Mutating a nanobody against a Bacillota esterase

The target was an esterase from Bacillota, possibly a single domain of it: MDKSEVNNELPSNYEQLKISANRTSNWRERLDAVEELGQWKNKQTIDVLTHRMNNDAVSKVQEAAFRKLKEFGEDIQLPPRKKGELIKGVTKILVRIKKSLPEGHSFEEFKEKLKKMRLDVYDTYEGEKGADFDQWLENTWASLSRR

The starting nanobody, numbered sequentially rather than by an antibody scheme, was: QVQLQESGGGLVQPGGSLRLSCAASGGTFDTFSMSWVRQAPGEGREWVSSIFYRSGVAFYADSVKGRFTIARDNVKNTLYLLMDSLKSDDTAVYYCAKRSYDSSSGYYTHWGQGTQVTVSS

Modelled complex:
């Protein structure tokens, strides 16, 4: 392998990078993969980056894919953020988790149960909410009906 | 500009273990993966392992999977390779490497001096 090979080929770990770019339960892994793939301009990497730009629920990942595509010289526009729930049916999922815990459980017990049972939901909202995630989740948890 | 310095190589018997270190100075690890690459005598360079900056997700060549562990300490600017169950085929100079942000290269542009690992009975 040539140390200084020009960026017109696929990386040796391309298949693993592609898997990481599509990791539903780990937005940081997707972001890392997007940034790595964005160093390799070709049809395959453009396709992966375009998919992330159009479909990723986490703004940081979507915007990173957009930036890499713009650096490649692609004539594209960042899609507008979809309105509504990041994950369809998230309220029902959270209610089910709250109901699965004993009456009187703590917020920390709820947060841990969510992480264990629906890591994809936890990861997506943690990624999108950022520093606001804990407060948002606690407020949401407090408002959820147990009945 | 980042400078990379490997250490921890040596002579070891088959089945033995070593821990390689790569210290970064003159800058920090950036947002790209850091990698270990090795070169056996008379061979081209072979990618061994990489690790992502944010997620810490690690990748391994099939030849070392299950035997080697990569780790990175972004606070100490240090990359590690823990090598267990060493075989004679692992004999090589081991380099840590990172990509340049310069898009014209796209590949590893910063290399350490390398550290020799010799697996021999």
């Amino acid at each position: 392998m040539d140390k200084s090979e020009v960026n017109n080929e696929l990386p040796s770990n391309y298949e693993q990078l592609k898997i990481s770019a599509n990791r539903t339960s780990n937005w940081r892994e997707r972001l890392d993969a997007v940034e790595e793939l964005g160093q390799w301009k070709n049809k395959q990497t453009i396709d992966v980056l375009t998919h992330r730009m159009n479909n990723d629920a986490v703004s940081k990942v979507q915007e990173a894919a957009f930036r890499k595509l713009k650096e490649f010289g692609e004539d594209i526009q960042l899609p507008p953020r979809k309105k509504g729930e990041l994950i369809k049916g998230v309220t029902k999922i959270l209610v089910r988790i709250k109901k699965s815990l004993p009456e009187g459980h703590s917020f920390e017990e709820f947060k841990e149960k969510l992480k264990k049972m629906r890591l994809d939901v936890y990861d997506t909202y943690e990624g999108e909410k950022g520093a606001d995630f804990d407060q948002w989740l606690e407020n949401t948890w407090a408002s959820l009906s147990r009945r | 500009q980042v400078q990379l310095q490997e250490s921890g190589g040596g002579l070891v018997q088959p089945g033995g273990s070593l821990r390689l270190s790569c210290a970064a100075s003159g800058g920090t690890f950036d947002t790209f993966s850091m990698s270990w690459v090795r070169q056996a005598p008379g061979e081209g360079r072979e990618w061994v392992s990489s690790i992502f900056y944010r997620s810490g997700v690690a990748f391994y060549a099939d030849s070392v999977k299950g035997r080697f562990t990569i780790a990175r300490d972004n606070v100490k600017n240090t990359l590690y390779l823990l090598m267990d169950s060493l075989k004679s085929d692992d004999t090589a100079v081991y380099y840590c490497a990172k990509r340049s942000y310069d898009s014209s290269s796209g590949y590893y542009t910063h290399w350490g001096q390398g550290t020799q690992v010799t697996v021999s009975s």

Nothing was measured in a laboratory; every structure and outcome here is a computed prediction.

The first step, Phe52Ile + Val57Arg in CDR2, was predicted to bind far worse than its parent, the starting design. Phe52 had rested against the target's Leu17, Ser20, Glu29, Asp32 and Ala33, with Val57 also touching Glu29. The variant could not be placed reliably on the target. Loss of the broad aromatic contact was a plausible cause, though the two mutations were not separated.

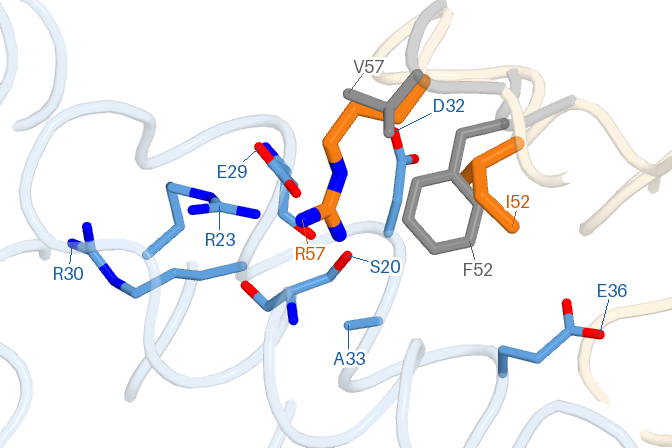
Phe52Ile + Val57Arg laid onto the parent's pose near target Ser20, Glu29, Asp32 and Ala33, with old side chains gray, new ones orange and target residues blue. These views use one predicted model apiece and draw its polar contacts as dashes; a bond that most other predictions lack is treated as absent in the text.

Tyr101Arg, in CDR3, left predicted binding about the same and was not kept. The tyrosine had only grazed target Gln39 and Lys68, and the arginine found no lasting partner, suggesting a peripheral position.

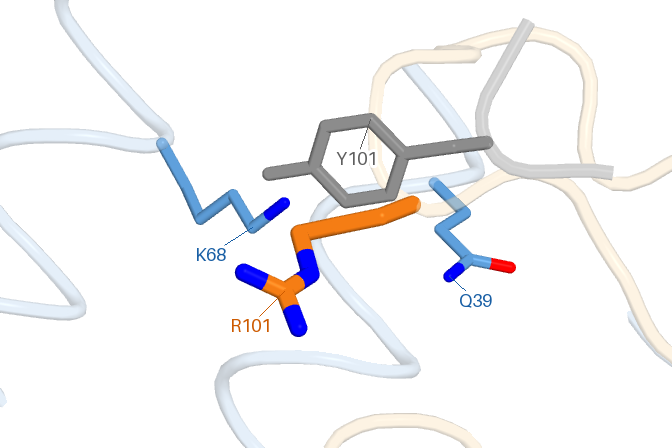
Tyr101Arg beside target Gln39 and Lys68.

Phe59Val + Tyr107Phe, in CDR2 and CDR3, came out behind in the prediction. The smaller valine still reached target Gln16, while residue 107, lacking its hydroxyl, lost a hydrogen bond to target Glu5 and lay against Asn7 instead. The nanobody shifted, and its Arg54 lost a backbone hydrogen bond to target Asp32. Either mutation could have been responsible.

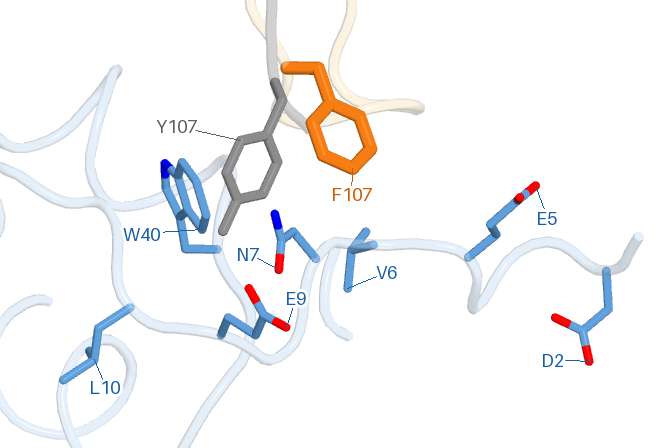
Tyr107Phe near target Glu5, Val6 and Asn7.

With Phe32Ser + Arg54Lys, in CDR1 and CDR2, the nanobody was predicted to bind more weakly. Its residue 32 traded contact with target Gln39 for a hydrogen bond to Glu36. Lys54 stayed against target Leu31 and Asp32 but did not reproduce arginine's salt bridges to Asp32 and Glu35. The pose also moved, so no single loss could be blamed.

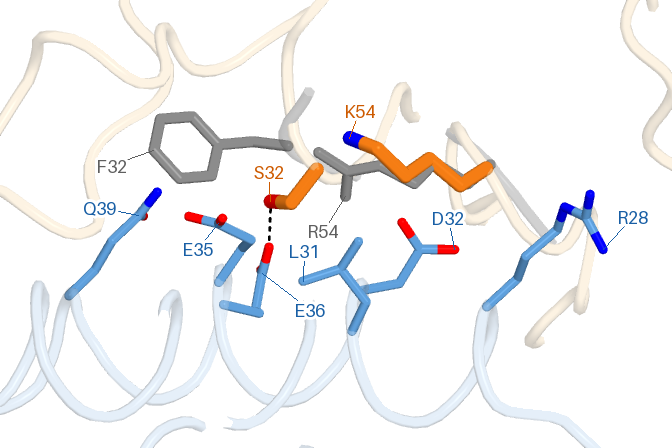
Phe32Ser + Arg54Lys with target Leu31, Asp32, Glu35, Glu36 and Gln39.

Thr109Met, in CDR3, was predicted to bind better and became the parent. Neither side chain touched the target consistently, so direct contact did not explain the gain. The effect may have come through a change of pose: the binder's Arg54 now reached target Arg28, and its Arg99 exchanged a salt bridge with target Glu36 for packing and a hydrogen bond with Gln39.

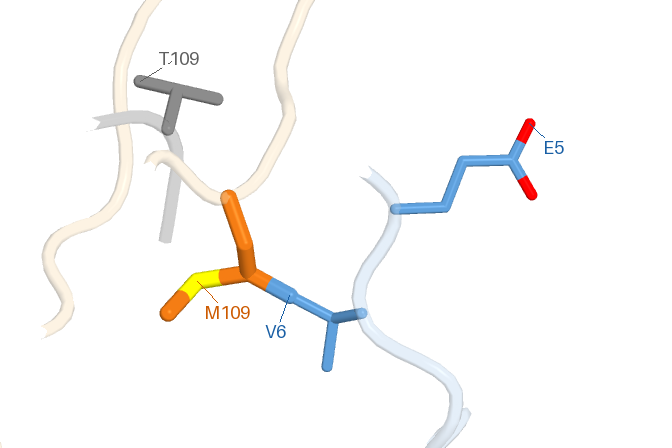
Thr109Met near target Glu5 and Val6.

Gly56Leu + Tyr107Phe, in CDR2 and CDR3, came out level in the prediction and was set aside. Residue 56 had no stable contact before or after. Either ring at 107 lay against target Gln39, which suggested that the hydroxyl mattered little in this pose.

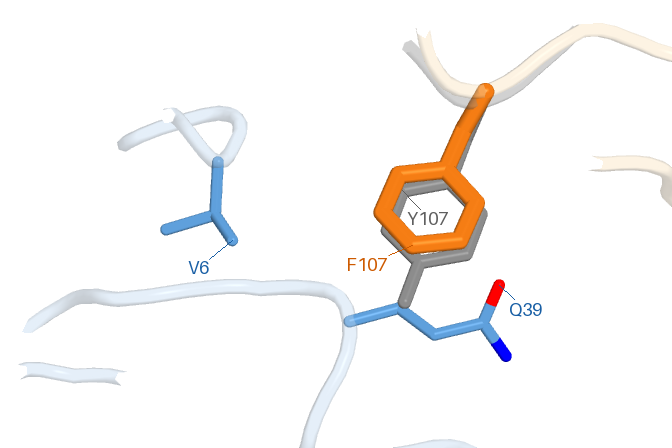
Tyr107Phe near target Val6 and Gln39, with the parent laid onto the new pose.

The next step, Arg54Tyr in CDR2, came out ahead in the prediction and was carried forward. Tyrosine gave up the salt bridge to target Asp32 but preserved the backbone hydrogen bond to it, along with packing against Arg28, Leu31 and Asp32. The binder's neighbouring Tyr53 added its own backbone hydrogen bond to that aspartate. A neutral ring may suit this patch because it can cover the leucine without placing a positive charge beside the target's arginine.

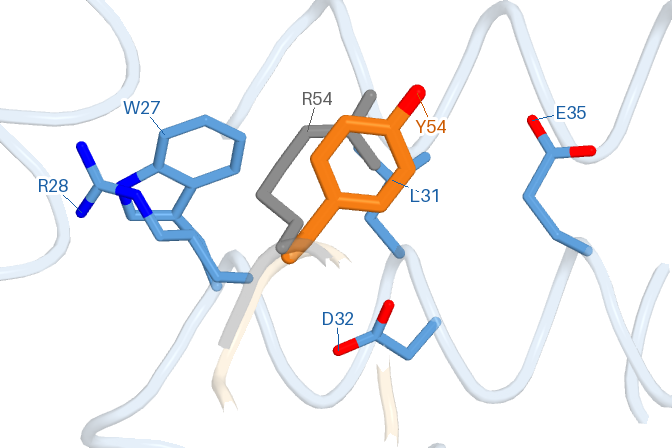
Arg54Tyr among target Arg28, Leu31, Asp32 and Glu35.

Ser33Asp, in CDR1, was predicted to bind far more weakly. Serine had formed a hydrogen bond with target Glu36, whereas aspartate brought a negative charge close to both Asp32 and Glu36. Repulsion between the carboxylates was the likely cause.

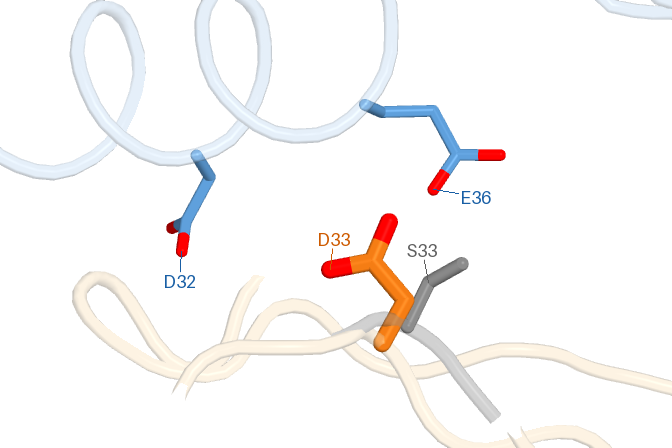
Ser33Asp beside target Asp32 and Glu36.

Phe52Leu, in CDR2, fell far behind the parent in the prediction. Leucine retained contact with target Leu17 and Asp32 but no longer reached Ser20 or Glu29. Since this mutation came alone, it suggested that hydrophobic character was insufficient and that the site favored the breadth of a flat ring.

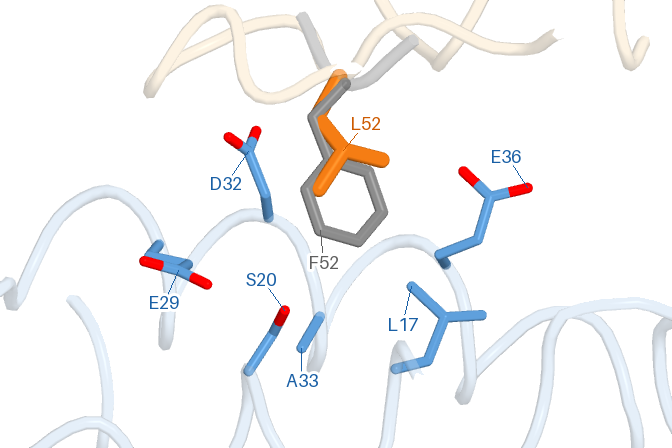
Phe52Leu with target Leu17, Ser20, Glu29 and Asp32.

For the CDR2 pair Phe52Thr + Tyr54Arg, predicted binding was far worse. Threonine made a hydrogen bond to target Asp32 but abandoned Leu17, Ser20 and Glu29. Arg54 formed salt bridges with target Asp32 and Glu35, while the backbone hydrogen bonds from binder residues 53 and 54 disappeared. The added polar contacts apparently could not make up for removing both rings.

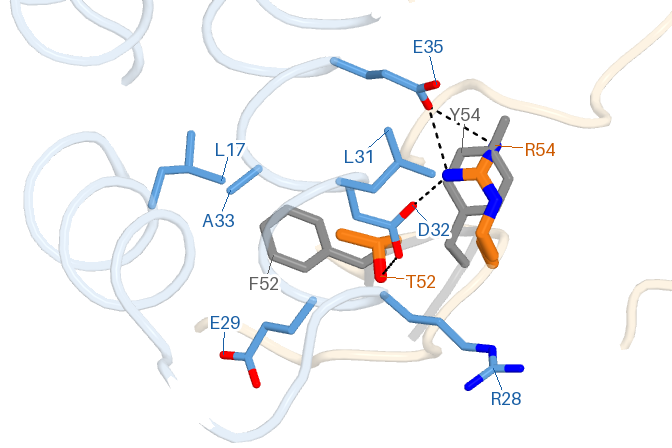
Phe52Thr + Tyr54Arg with target Leu17, Glu29, Leu31, Asp32 and Glu35.

Ser33Thr + Ser103Ala, in CDR1 and CDR3, was predicted to bind more tightly, and both mutations passed into the parent. Thr33 packed against target Glu36 in place of serine's hydrogen bond, while residue 103 had no regular partner in either form. Elsewhere, the binder's Phe52 regained contact with target Ala33, its Tyr107 reached target Lys41, and its Arg99 moved a hydrogen bond onto the backbone of target Gln39. This step alone could not divide the credit.

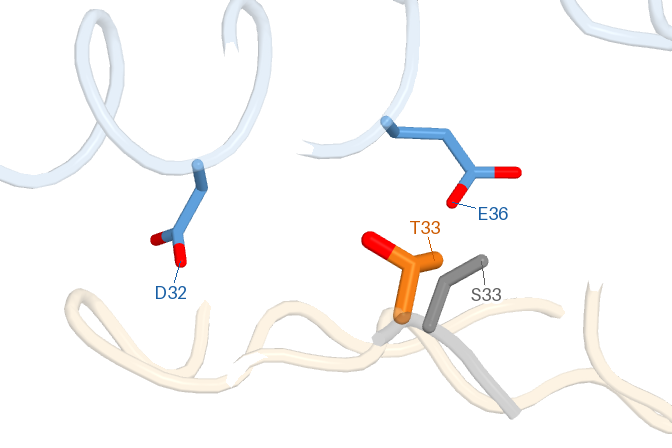
Ser33Thr beside target Asp32 and Glu36.

Phe59Asn, in CDR2, came out far behind in the prediction. Asparagine still touched target Gln16, but the binder's Phe52 lost target Ala33, and its Tyr107 lost target Lys41 and Phe72. A large ring at 59 may help seat the whole interface, a reading consistent with the earlier variant carrying valine there.

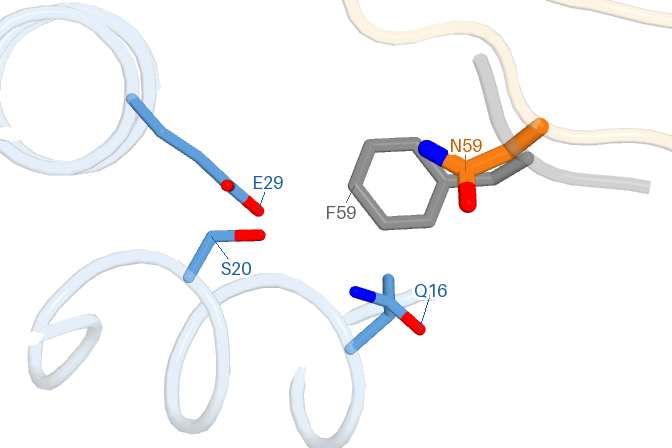
Phe59Asn near target Gln16, Ser20 and Glu29.

Thr33Ser, a reversion in CDR1 that left Ala103 in place, was predicted to bind worse. Serine recovered hydrogen bonding to target Glu36, yet the recently gained contacts with target Ala33, Lys41 and the Gln39 backbone were lost. This isolated a contribution from threonine, whose extra methyl group may improve the fit enough to outweigh a hydrogen bond.

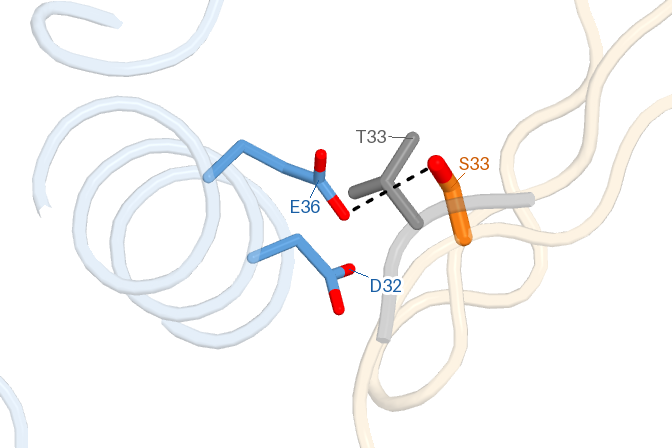
Thr33Ser beside target Asp32 and Glu36.

Tyr54Trp + Arg99Ala, in CDR2 and CDR3, was predicted to bind far more weakly. Tryptophan kept all of tyrosine's contacts. Alanine remained against target Gln39 and Trp40 but lost the hydrogen bond to the Gln39 backbone, and the binder's Tyr107 parted from target Lys41 and Phe72 even as its Tyr101 gained contacts. These changes pointed toward residue 99, without excluding a cost from tryptophan.

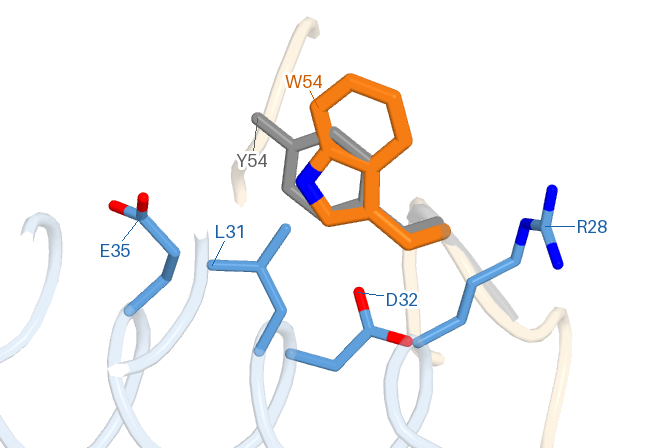
Tyr54Trp among target Arg28, Leu31, Asp32 and Glu35.

Arg99Tyr, made alone in CDR3, left the design far behind in the prediction. Like alanine, tyrosine touched target Gln39 and Trp40 without bonding to the Gln39 backbone, and the binder's Phe52, Tyr107 and Met109 each lost some packing. Bulk seemed to be no substitute for arginine's long, flexible, positively charged hydrogen bond donor.

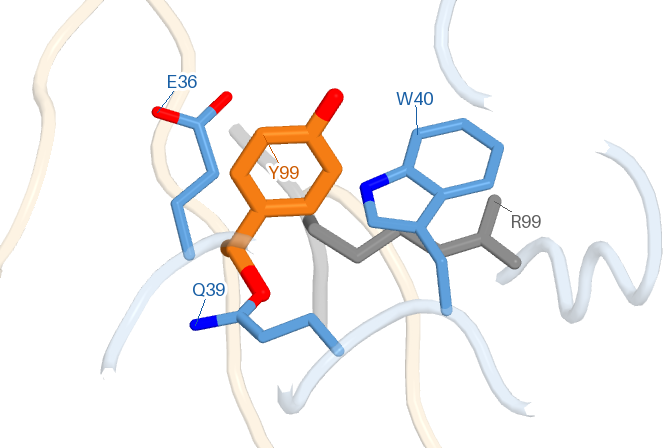
Arg99Tyr near target Glu36, Gln39 and Trp40.

Phe52Lys + Tyr108Arg, in CDR2 and CDR3, was predicted to bind far worse. Phe52 had covered the patch around target Leu17 and Ala33, and Tyr108 had leaned on target Lys3. No dependable pose emerged for the variant. The result matched the other replacements of Phe52, although a new positive charge near the target's lysine may also have hurt.

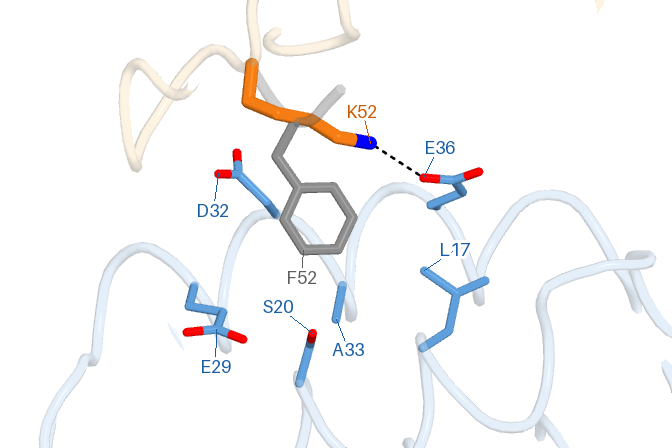
Phe52Lys with target Leu17, Ser20, Glu29, Asp32 and Ala33.

The best design overall carried Ser33Thr + Arg54Tyr + Ser103Ala + Thr109Met. It had a confidently modelled interface and was predicted to bind far better than the starting nanobody.

Its sequence was: QVQLQESGGGLVQPGGSLRLSCAASGGTFDTFTMSWVRQAPGEGREWVSSIFYYSGVAFYADSVKGRFTIARDNVKNTLYLLMDSLKSDDTAVYYCAKRSYDASSGYYMHWGQGTQVTVSS

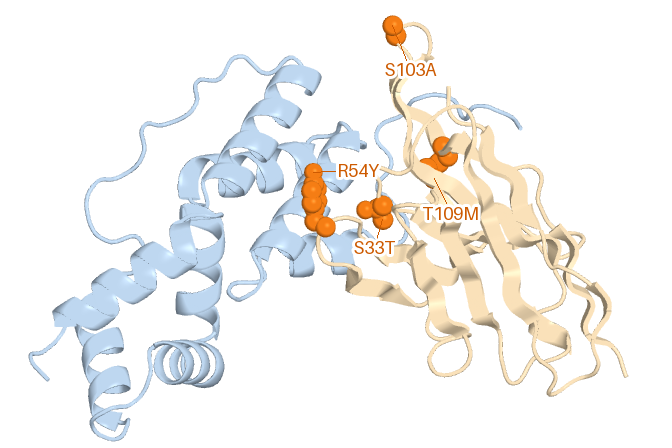
The final complex, with the target pale blue, the binder pale orange and the side chains that differ from the start as orange spheres.

On this largely helical, acidic site, the predictions favored aromatic packing and hydrogen bonds involving the backbone over simple charge matching. CDR2 carried much of the interface: Phe52 spanned target Leu17, Ser20, Glu29, Asp32 and Ala33, Tyr54 covered target Arg28 and Leu31, and Phe59 met target Gln16. The backbone of binder residues 53 to 55 formed hydrogen bonds with target Asp32. Outside that loop, the predictions favored a small, neutral threonine at 33 against target Glu36, arginine at 99 reaching the backbone of target Gln39, and methionine at 109, which lay against target Trp40 in the final model.

The predictions disfavored an acidic residue at binder position 33, non-aromatic side chains at 52 or 59, and replacement of Arg99. They were largely indifferent to the mutations tried at 56 and 101, and they did not reward an extra salt bridge or hydrogen bond when it came at the expense of the surrounding fit.